Substitutions in a minibinder against a Paenibacillus methyltransferase

The target was a class I SAM-dependent methyltransferase from Paenibacillus.

Target sequence: MQHYYSRRAREYESVYDRDDPVRLKELADLEQDMRDALRGRSVLEIACGTGYWTERAARSADRITATDLTPEALEIAMTKPLPPGKVRFRQADAYEPALIPGTFDAGLANFWLSHVPKLRLPEFLQRLHDRLGSGAVVFMADNMYVDGVGGELVRRTGEQDTYKLRTLSDGTRFEVLKNYYTADELIGLFTPYASELRVQAATCFWWATYRIA

Starting binder sequence: SILEEIMSDLAAVLQKFQDGDKSQSTRDEAHLDYLEMKINYPQASEEEQKRLRDEARRLTETYKRLGIN

Computed backbone of the complex, before any changes:
């Protein structure tokens, strides 16, 4: 049982272990900033997936309620070497944080915002911020657009969202909603909600930290 | 505490089954709560461990009675 889930975690998370010095340094920098922002806080994590960032955030956070819509991902996340009594997992819809029980003074949403339809960004952000409350800290990170990396990016005529074509190991193709943002777009997106906004836009990743006004 | 939350959630999902809810959503909830109970069990107090074992047994017995996998 443990060996199966450990192998599945490595498969899902191989994107984080690419042998690219620029990418590895940026992941280390964003992890350090994330751990500093969340230190000693009660964290609500949105779209935790297989718990890659859950495990790392747990090194500094006081407590994490890690949520995802996908039961298989949560099963894998539960197999991580987490400190006992620090992490609670829940199946939850990222757009309905009001239904998630608990008291939180921080939010964490890594590699989620790129999958939010642009028309739903105000809904997601407002609901998250309402759930967390004024003065809470929010940390988010996601991919920067890099030409020729990550597969073909497509846009349908008249739509704001972009999609990546994905090919599974069995040859099946499908589209995944994936939006990319510039530093200026991120500043514009978060500023209406934030009192202490910091945006880092590096080569491979961006990350942002703010307090909810 | 995390353990109190897990025990409360296990009791609530068992009640949903007893009320006739056999949906996949409720079964997923039960499965995830059970796994999380198992992970936290070794660090629990002796009293908490006994309560967790009691809830786990009740869930298993309910699954058998209702024919739920």

All structures and outcomes described here were computed, and none was measured in an experiment.

1. E36D was predicted to destabilize the complex severely. In the binder's second helix, Glu36 had lain against target Met78 and Arg88, forming a salt bridge with Arg88 and a hydrogen bond to the backbone of Phe89. The mutant could not be placed reliably on the target. Aspartate keeps the charge but is one methylene shorter, so it may have held its carboxylate in the interface without reaching the same partners.

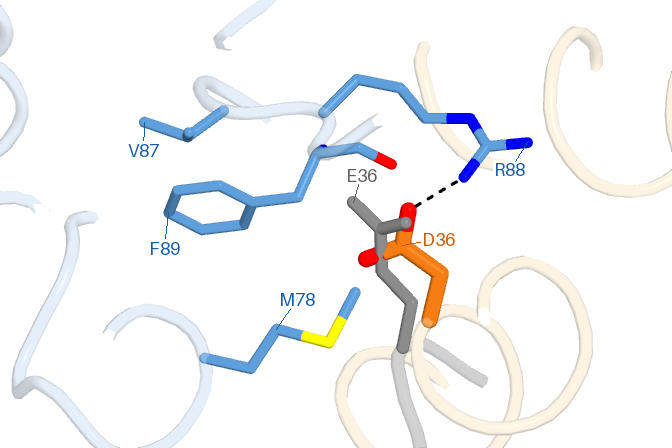
E36D, with the old side chain in gray, the new one in orange and target Met78, Val87, Arg88 and Phe89 in blue. Each close-up shows one of several predicted models, with close polar atoms joined by dashes; some don't hold up in repeat predictions, and the text doesn't count them.

2. R51E was predicted to be neutral. Neither side chain kept a contact with the target from this position in the binder's third helix, which probably explains why a charge reversal was tolerated. The starting design was retained.

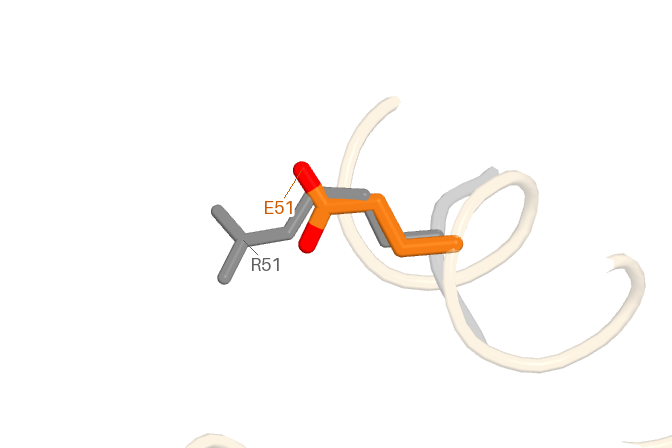
R51E, with no target residue near enough to be drawn.

3. With D9N, the modelled interaction got weaker. Asp9, in the binder's first helix, had formed salt bridges with Arg88 and Arg90 on a target strand, and the mutant's binding mode was uncertain. Asparagine is similar in size but uncharged, which suggests that the negative charge mattered beside these arginines.

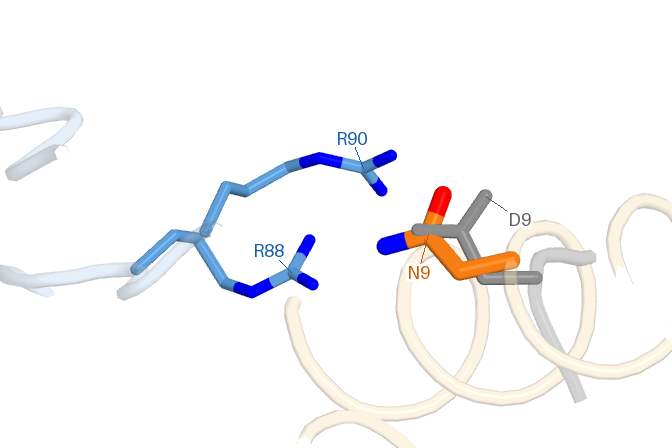
D9N beside target Arg88 and Arg90.

4. I6W was predicted to be deleterious. Ile6, in the binder's first helix, had rested against target Arg88, and no dependable arrangement emerged with tryptophan. The large indole ring may not have fitted the space that the compact isoleucine occupied.

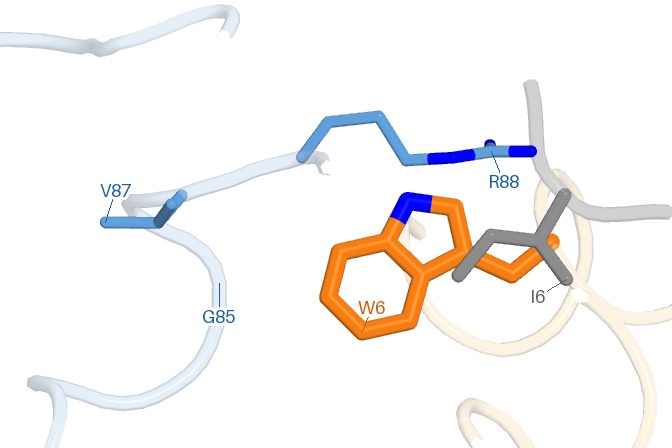
I6W with target Gly85, Val87 and Arg88.

5. D28N was predicted to stabilize the complex, and the mutant became the best design so far. In the binder's second helix, both Asp28 and Asn28 lay against target Pro71, so the contacts did not explain the gain. A neutral amide may be less costly than a carboxylate to shield from water beside a nonpolar proline ring.

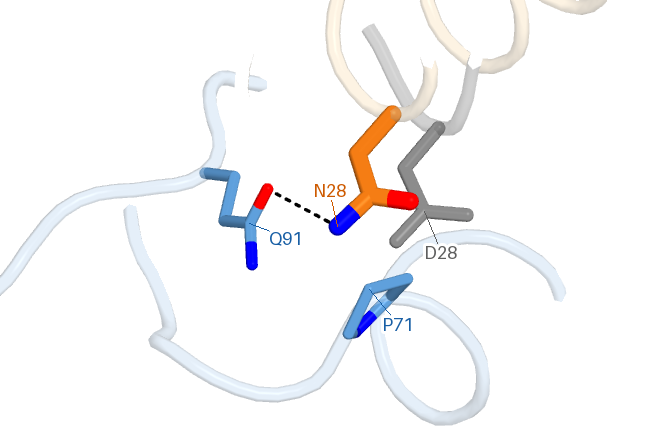
D28N near target Pro71 and Gln91.

6. N28Y+L32Q+Q43M made the modelled interaction much weaker. Along the binder's second helix, Asn28 had contacted target Pro71, Leu32 had sat against Leu74 and Met78, and Gln43 had grazed Pro84. The mutant had no well-defined position on the target. A polar glutamine facing a hydrophobic patch was a plausible cause, as was the bulk of tyrosine, but the substitutions were not tested separately.

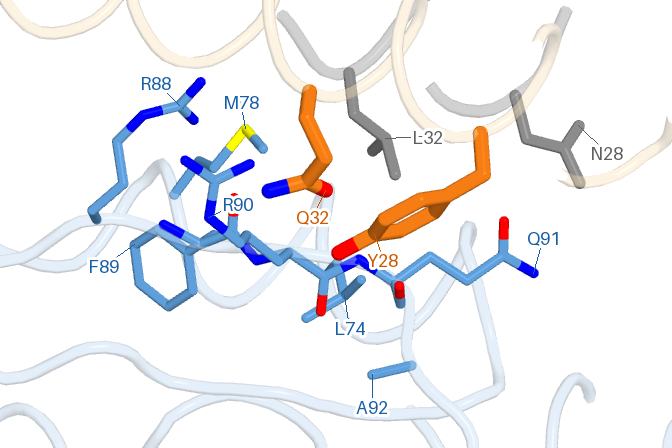
L32Q and N28Y overlaid on the earlier design's pose, with target residues including Leu74, Met78 and Gln91.

7. T60V was predicted to be strongly deleterious. Thr60, in the binder's third helix, had no lasting contact with the target, yet the mutant could not be docked with confidence. Interface contacts offered no explanation. Exchanging a hydroxyl for a methyl group may have disturbed the binder's own structure.

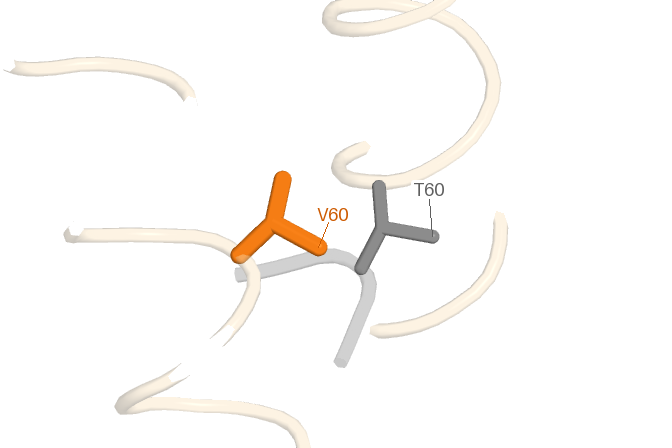
T60V overlaid on the earlier design's pose, with no target residue close enough to show.

8. D9Y+L32V+L35P was predicted to destabilize the complex greatly. Binder Asp9 had paired with target Arg88 and Arg90, Leu32 had covered Leu74 and Met78, and Leu35 had leaned on Glu75. No reliable complex was obtained. Tyrosine removed a charge, valine shortened a hydrophobic side chain, and proline probably distorted the second helix, so any of them could have contributed.

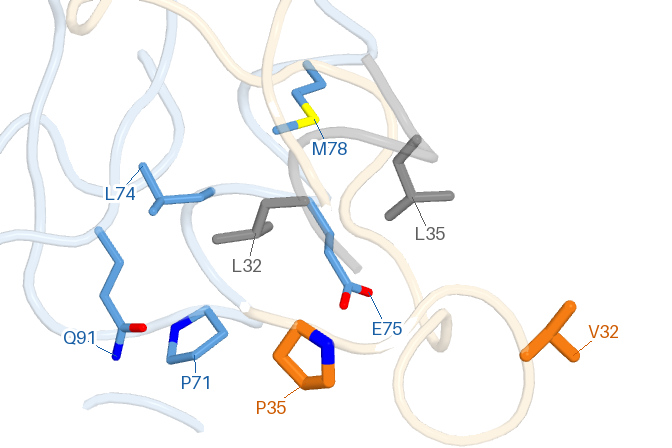
L32V and L35P overlaid on the earlier design's pose, facing target Pro71, Leu74, Glu75 and Met78.

9. I6E left the modelled interaction far weaker. Binder Ile6 had lain against target Arg88, and although glutamate might seem a natural partner for arginine, the mutant found no convincing placement. Together with I6W, this suggested that the position needed a modestly sized aliphatic side chain, perhaps to meet the hydrocarbon portion of the arginine.

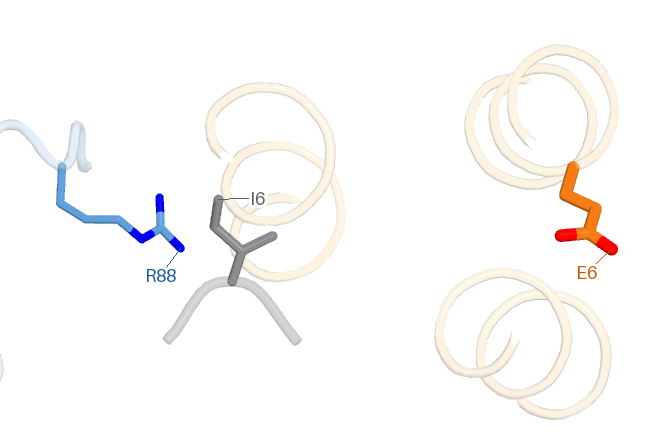
I6E overlaid on the earlier design's pose, next to target Arg88.

10. E5D was predicted to be deleterious. Glu5, in the binder's first helix, formed a salt bridge with target Arg63, and Asp5 kept it, so no lost contact accounted for the result. The shorter side chain may have made the bridge with poorer geometry, and aspartate is also less favorable in a helix.

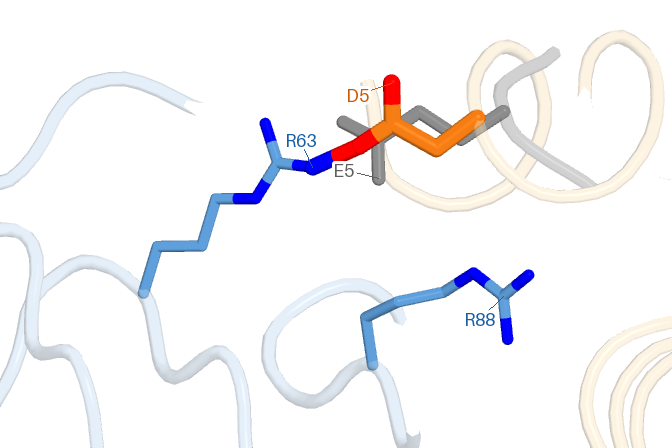
E5D with target Arg63 and Arg88.

11. With E36S, the modelled interaction got stronger, and this mutant became the best design so far. Binder Glu36 had contacted target Met78, Arg88 and Phe89, with its salt bridge and backbone hydrogen bond, whereas Ser36 only brushed Met78. Meanwhile, binder Ile2 gained contacts with target Lys86 and Val87, which may have compensated. Set beside E36D, the result suggested that a small neutral residue was acceptable here, while a carboxylate needed the reach of glutamate.

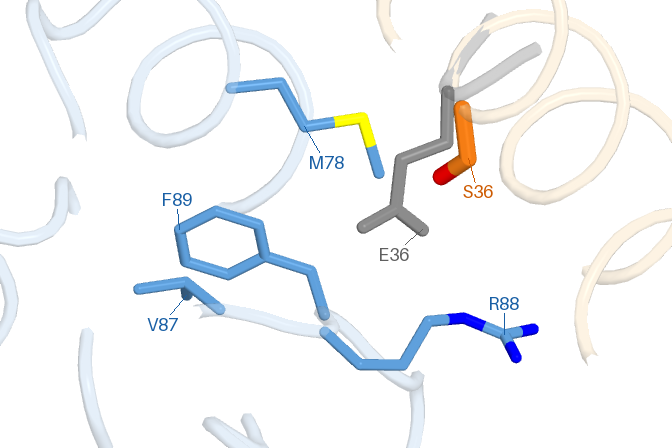
E36S with target Met78, Val87, Arg88 and Phe89.

12. I2W was predicted to be highly destabilizing to the complex. Near the start of the binder's first helix, Ile2 had nestled against target Arg63 and the stretch from Gly85 to Arg88, where a loop enters a strand. The mutant's placement was unreliable, probably because tryptophan was too large for this closely surrounded site.

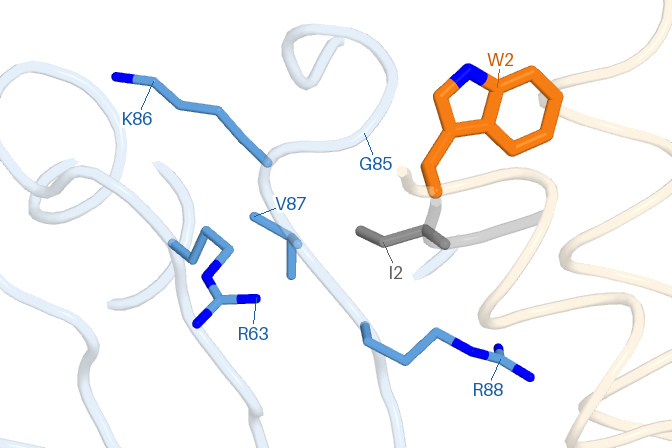
I2W among target Arg63, Gly85, Lys86, Val87 and Arg88.

13. M37F left the modelled interaction essentially unchanged and was not kept. Although position 37 lay in the binder's second helix, neither methionine nor phenylalanine engaged the target consistently, so the aromatic ring apparently had nothing to add to the interface.

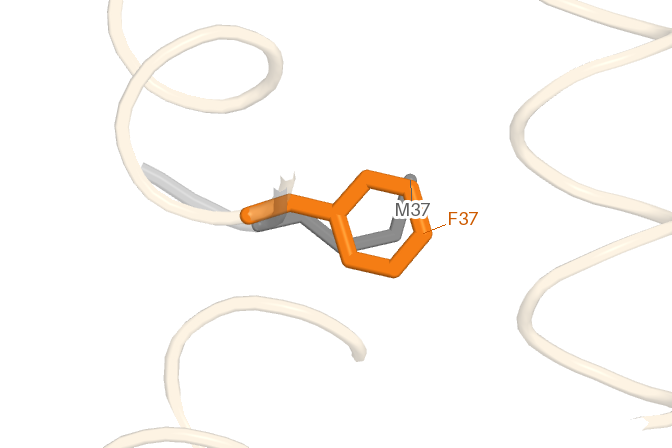
M37F, with no target residue within drawing distance.

14. For E29Q, the predicted effect was strongly deleterious. Both Glu29 and Gln29, in the binder's second helix, made only glancing contact with target Gln91, which did not explain so large a loss. The negative charge may have mattered at longer range, near the arginines of that target strand, or within the binder itself.

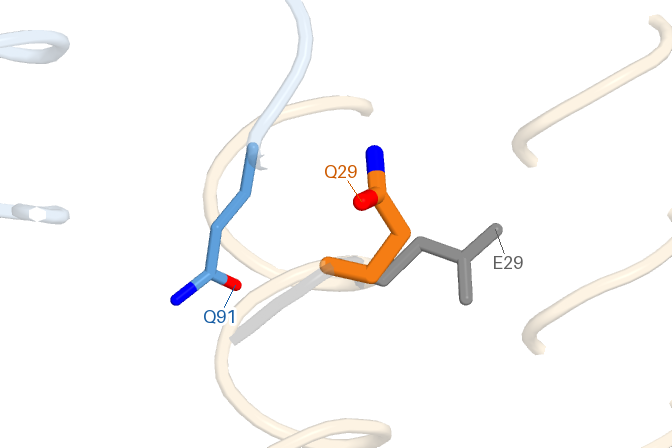
E29Q beside target Gln91.

15. D33L+S36E+E55Q was predicted to be beneficial and became the best design so far. In the binder's second helix, Leu33 gave up the salt bridge that Asp33 had made with target Arg88 and touched that residue only lightly. Where Ser36 had merely brushed target Met78, the restored Glu36 contacted Met78, Arg88 and Phe89, regaining its salt bridge and backbone hydrogen bond. Position 55, in the third helix, made no persistent target contact before or after. Elsewhere, binder Glu5 gained a salt bridge with target Arg88, while binder Ile2 and Asn28 lost contact with target Arg63 and Pro71, respectively. Removing Asp33 may have relieved a crowding of negative charges around Arg88 and made Glu36 more useful, but no substitution could be credited alone.

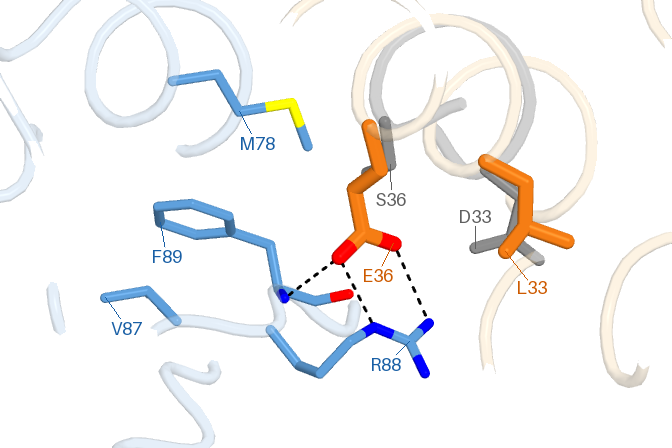
S36E and D33L with target Met78, Val87, Arg88 and Phe89.

16. Under E5R+L35H+I39S, the modelled interaction weakened sharply. Binder Glu5 had bridged target Arg63 and Arg88, Leu35 had lain against Glu75 and Met78, and Ile39 had also met Met78. The mutant lacked a credible binding mode. Arginine would be expected to repel the target's arginines, and histidine and serine would cover Met78 less well, although these effects could not be separated.

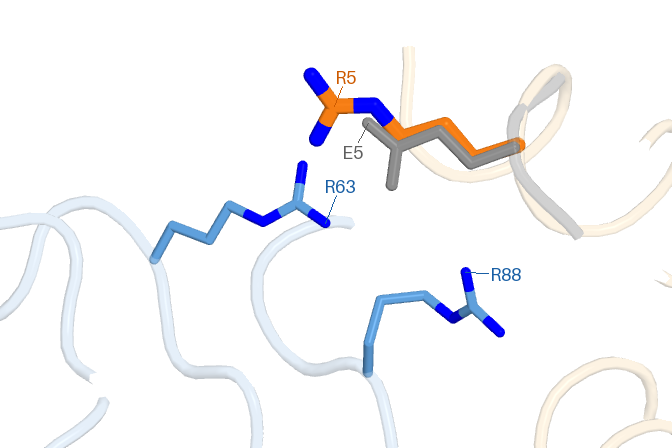
E5R overlaid on the earlier design's pose, near target Arg63 and Arg88.

17. I2K+L35E+Q43N was predicted to destabilize the complex heavily. Binder Ile2 had fitted against target Gly85 through Arg88, Leu35 against Glu75 and Met78, and Gln43 against Pro84. How the mutant would sit on the target was left unresolved. Lysine near target Lys86 and Arg88, and glutamate near target Glu75, may each have replaced nonpolar contact with repulsion, while the shorter asparagine may not have reached Pro84. Their individual shares were unknown.

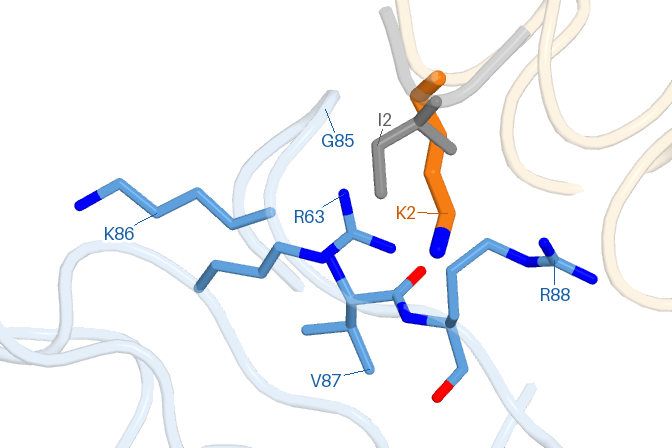
I2K overlaid on the earlier design's pose, with target Arg63 and Gly85 through Arg88.

18. R58E was neutral in the prediction and was not adopted. As at position 51, both side chains stayed clear of sustained target contact in the binder's third helix, so the reversed charge apparently made little difference to the interface.

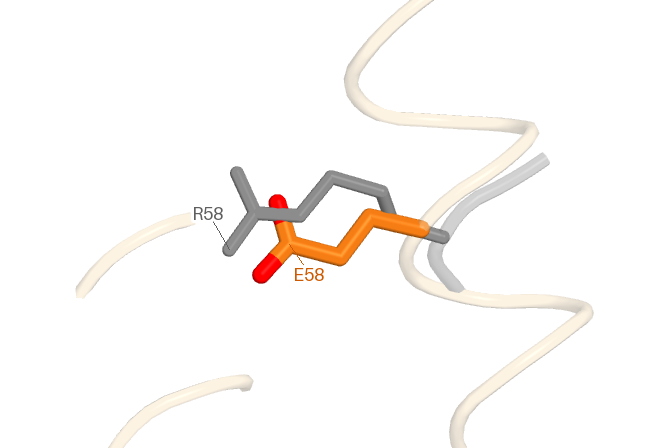
R58E, with no target residue lying close enough to appear.

The best design overall was mutant 15, which differed from the start by D28N+D33L+E55Q. Its modelled interaction was far stronger than that of the starting design, and its interface was predicted with confidence.

Final binder sequence: SILEEIMSDLAAVLQKFQDGDKSQSTRNEAHLLYLEMKINYPQASEEEQKRLRDQARRLTETYKRLGIN

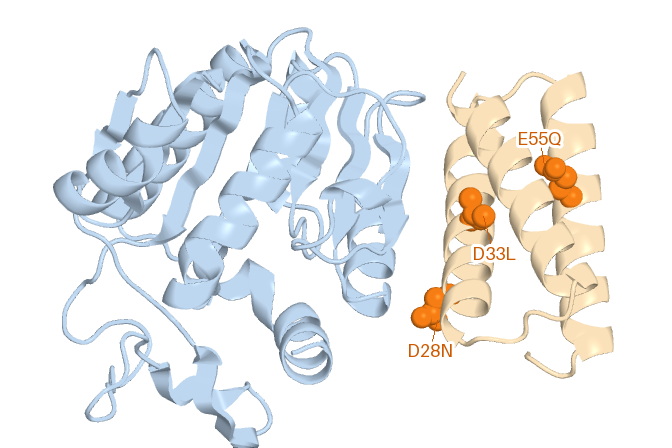
The whole final complex, with the target in pale blue, the binder in pale orange and the side chains that differ from the start as orange spheres.

Against this target, the predictions favored acidic side chains facing Arg63, Arg88 and Arg90, supplied by binder Glu5 and Asp9, with compact aliphatic residues at binder positions 2 and 6 alongside them. The target's Leu74 and Met78 were covered by binder Leu32, Leu35 and Ile39, although the evidence for keeping these hydrophobic came only from combined substitutions. Binder position 36 suited either glutamate, which reached target Arg88 and the Phe89 backbone, or a small serine. Position 28 favored a neutral amide, which in the final design formed a hydrogen bond with target Gln91. Binder His31 completed the interface with a hydrogen bond to target Glu75, and binder Gln43 rested on target Pro84.

The predictions disfavored shortening the glutamates at binder positions 5 and 36 to aspartate, neutralizing Asp9 or Glu29, placing tryptophan at 2 or 6, and placing glutamate at 6. More acid was not always favored, since the best design lacked both Asp28 and Asp33. Away from the interface, the substitutions at binder positions 37, 51 and 58 were tolerated, but the predictions favored leaving Thr60 in place even though it made no lasting contact with the target.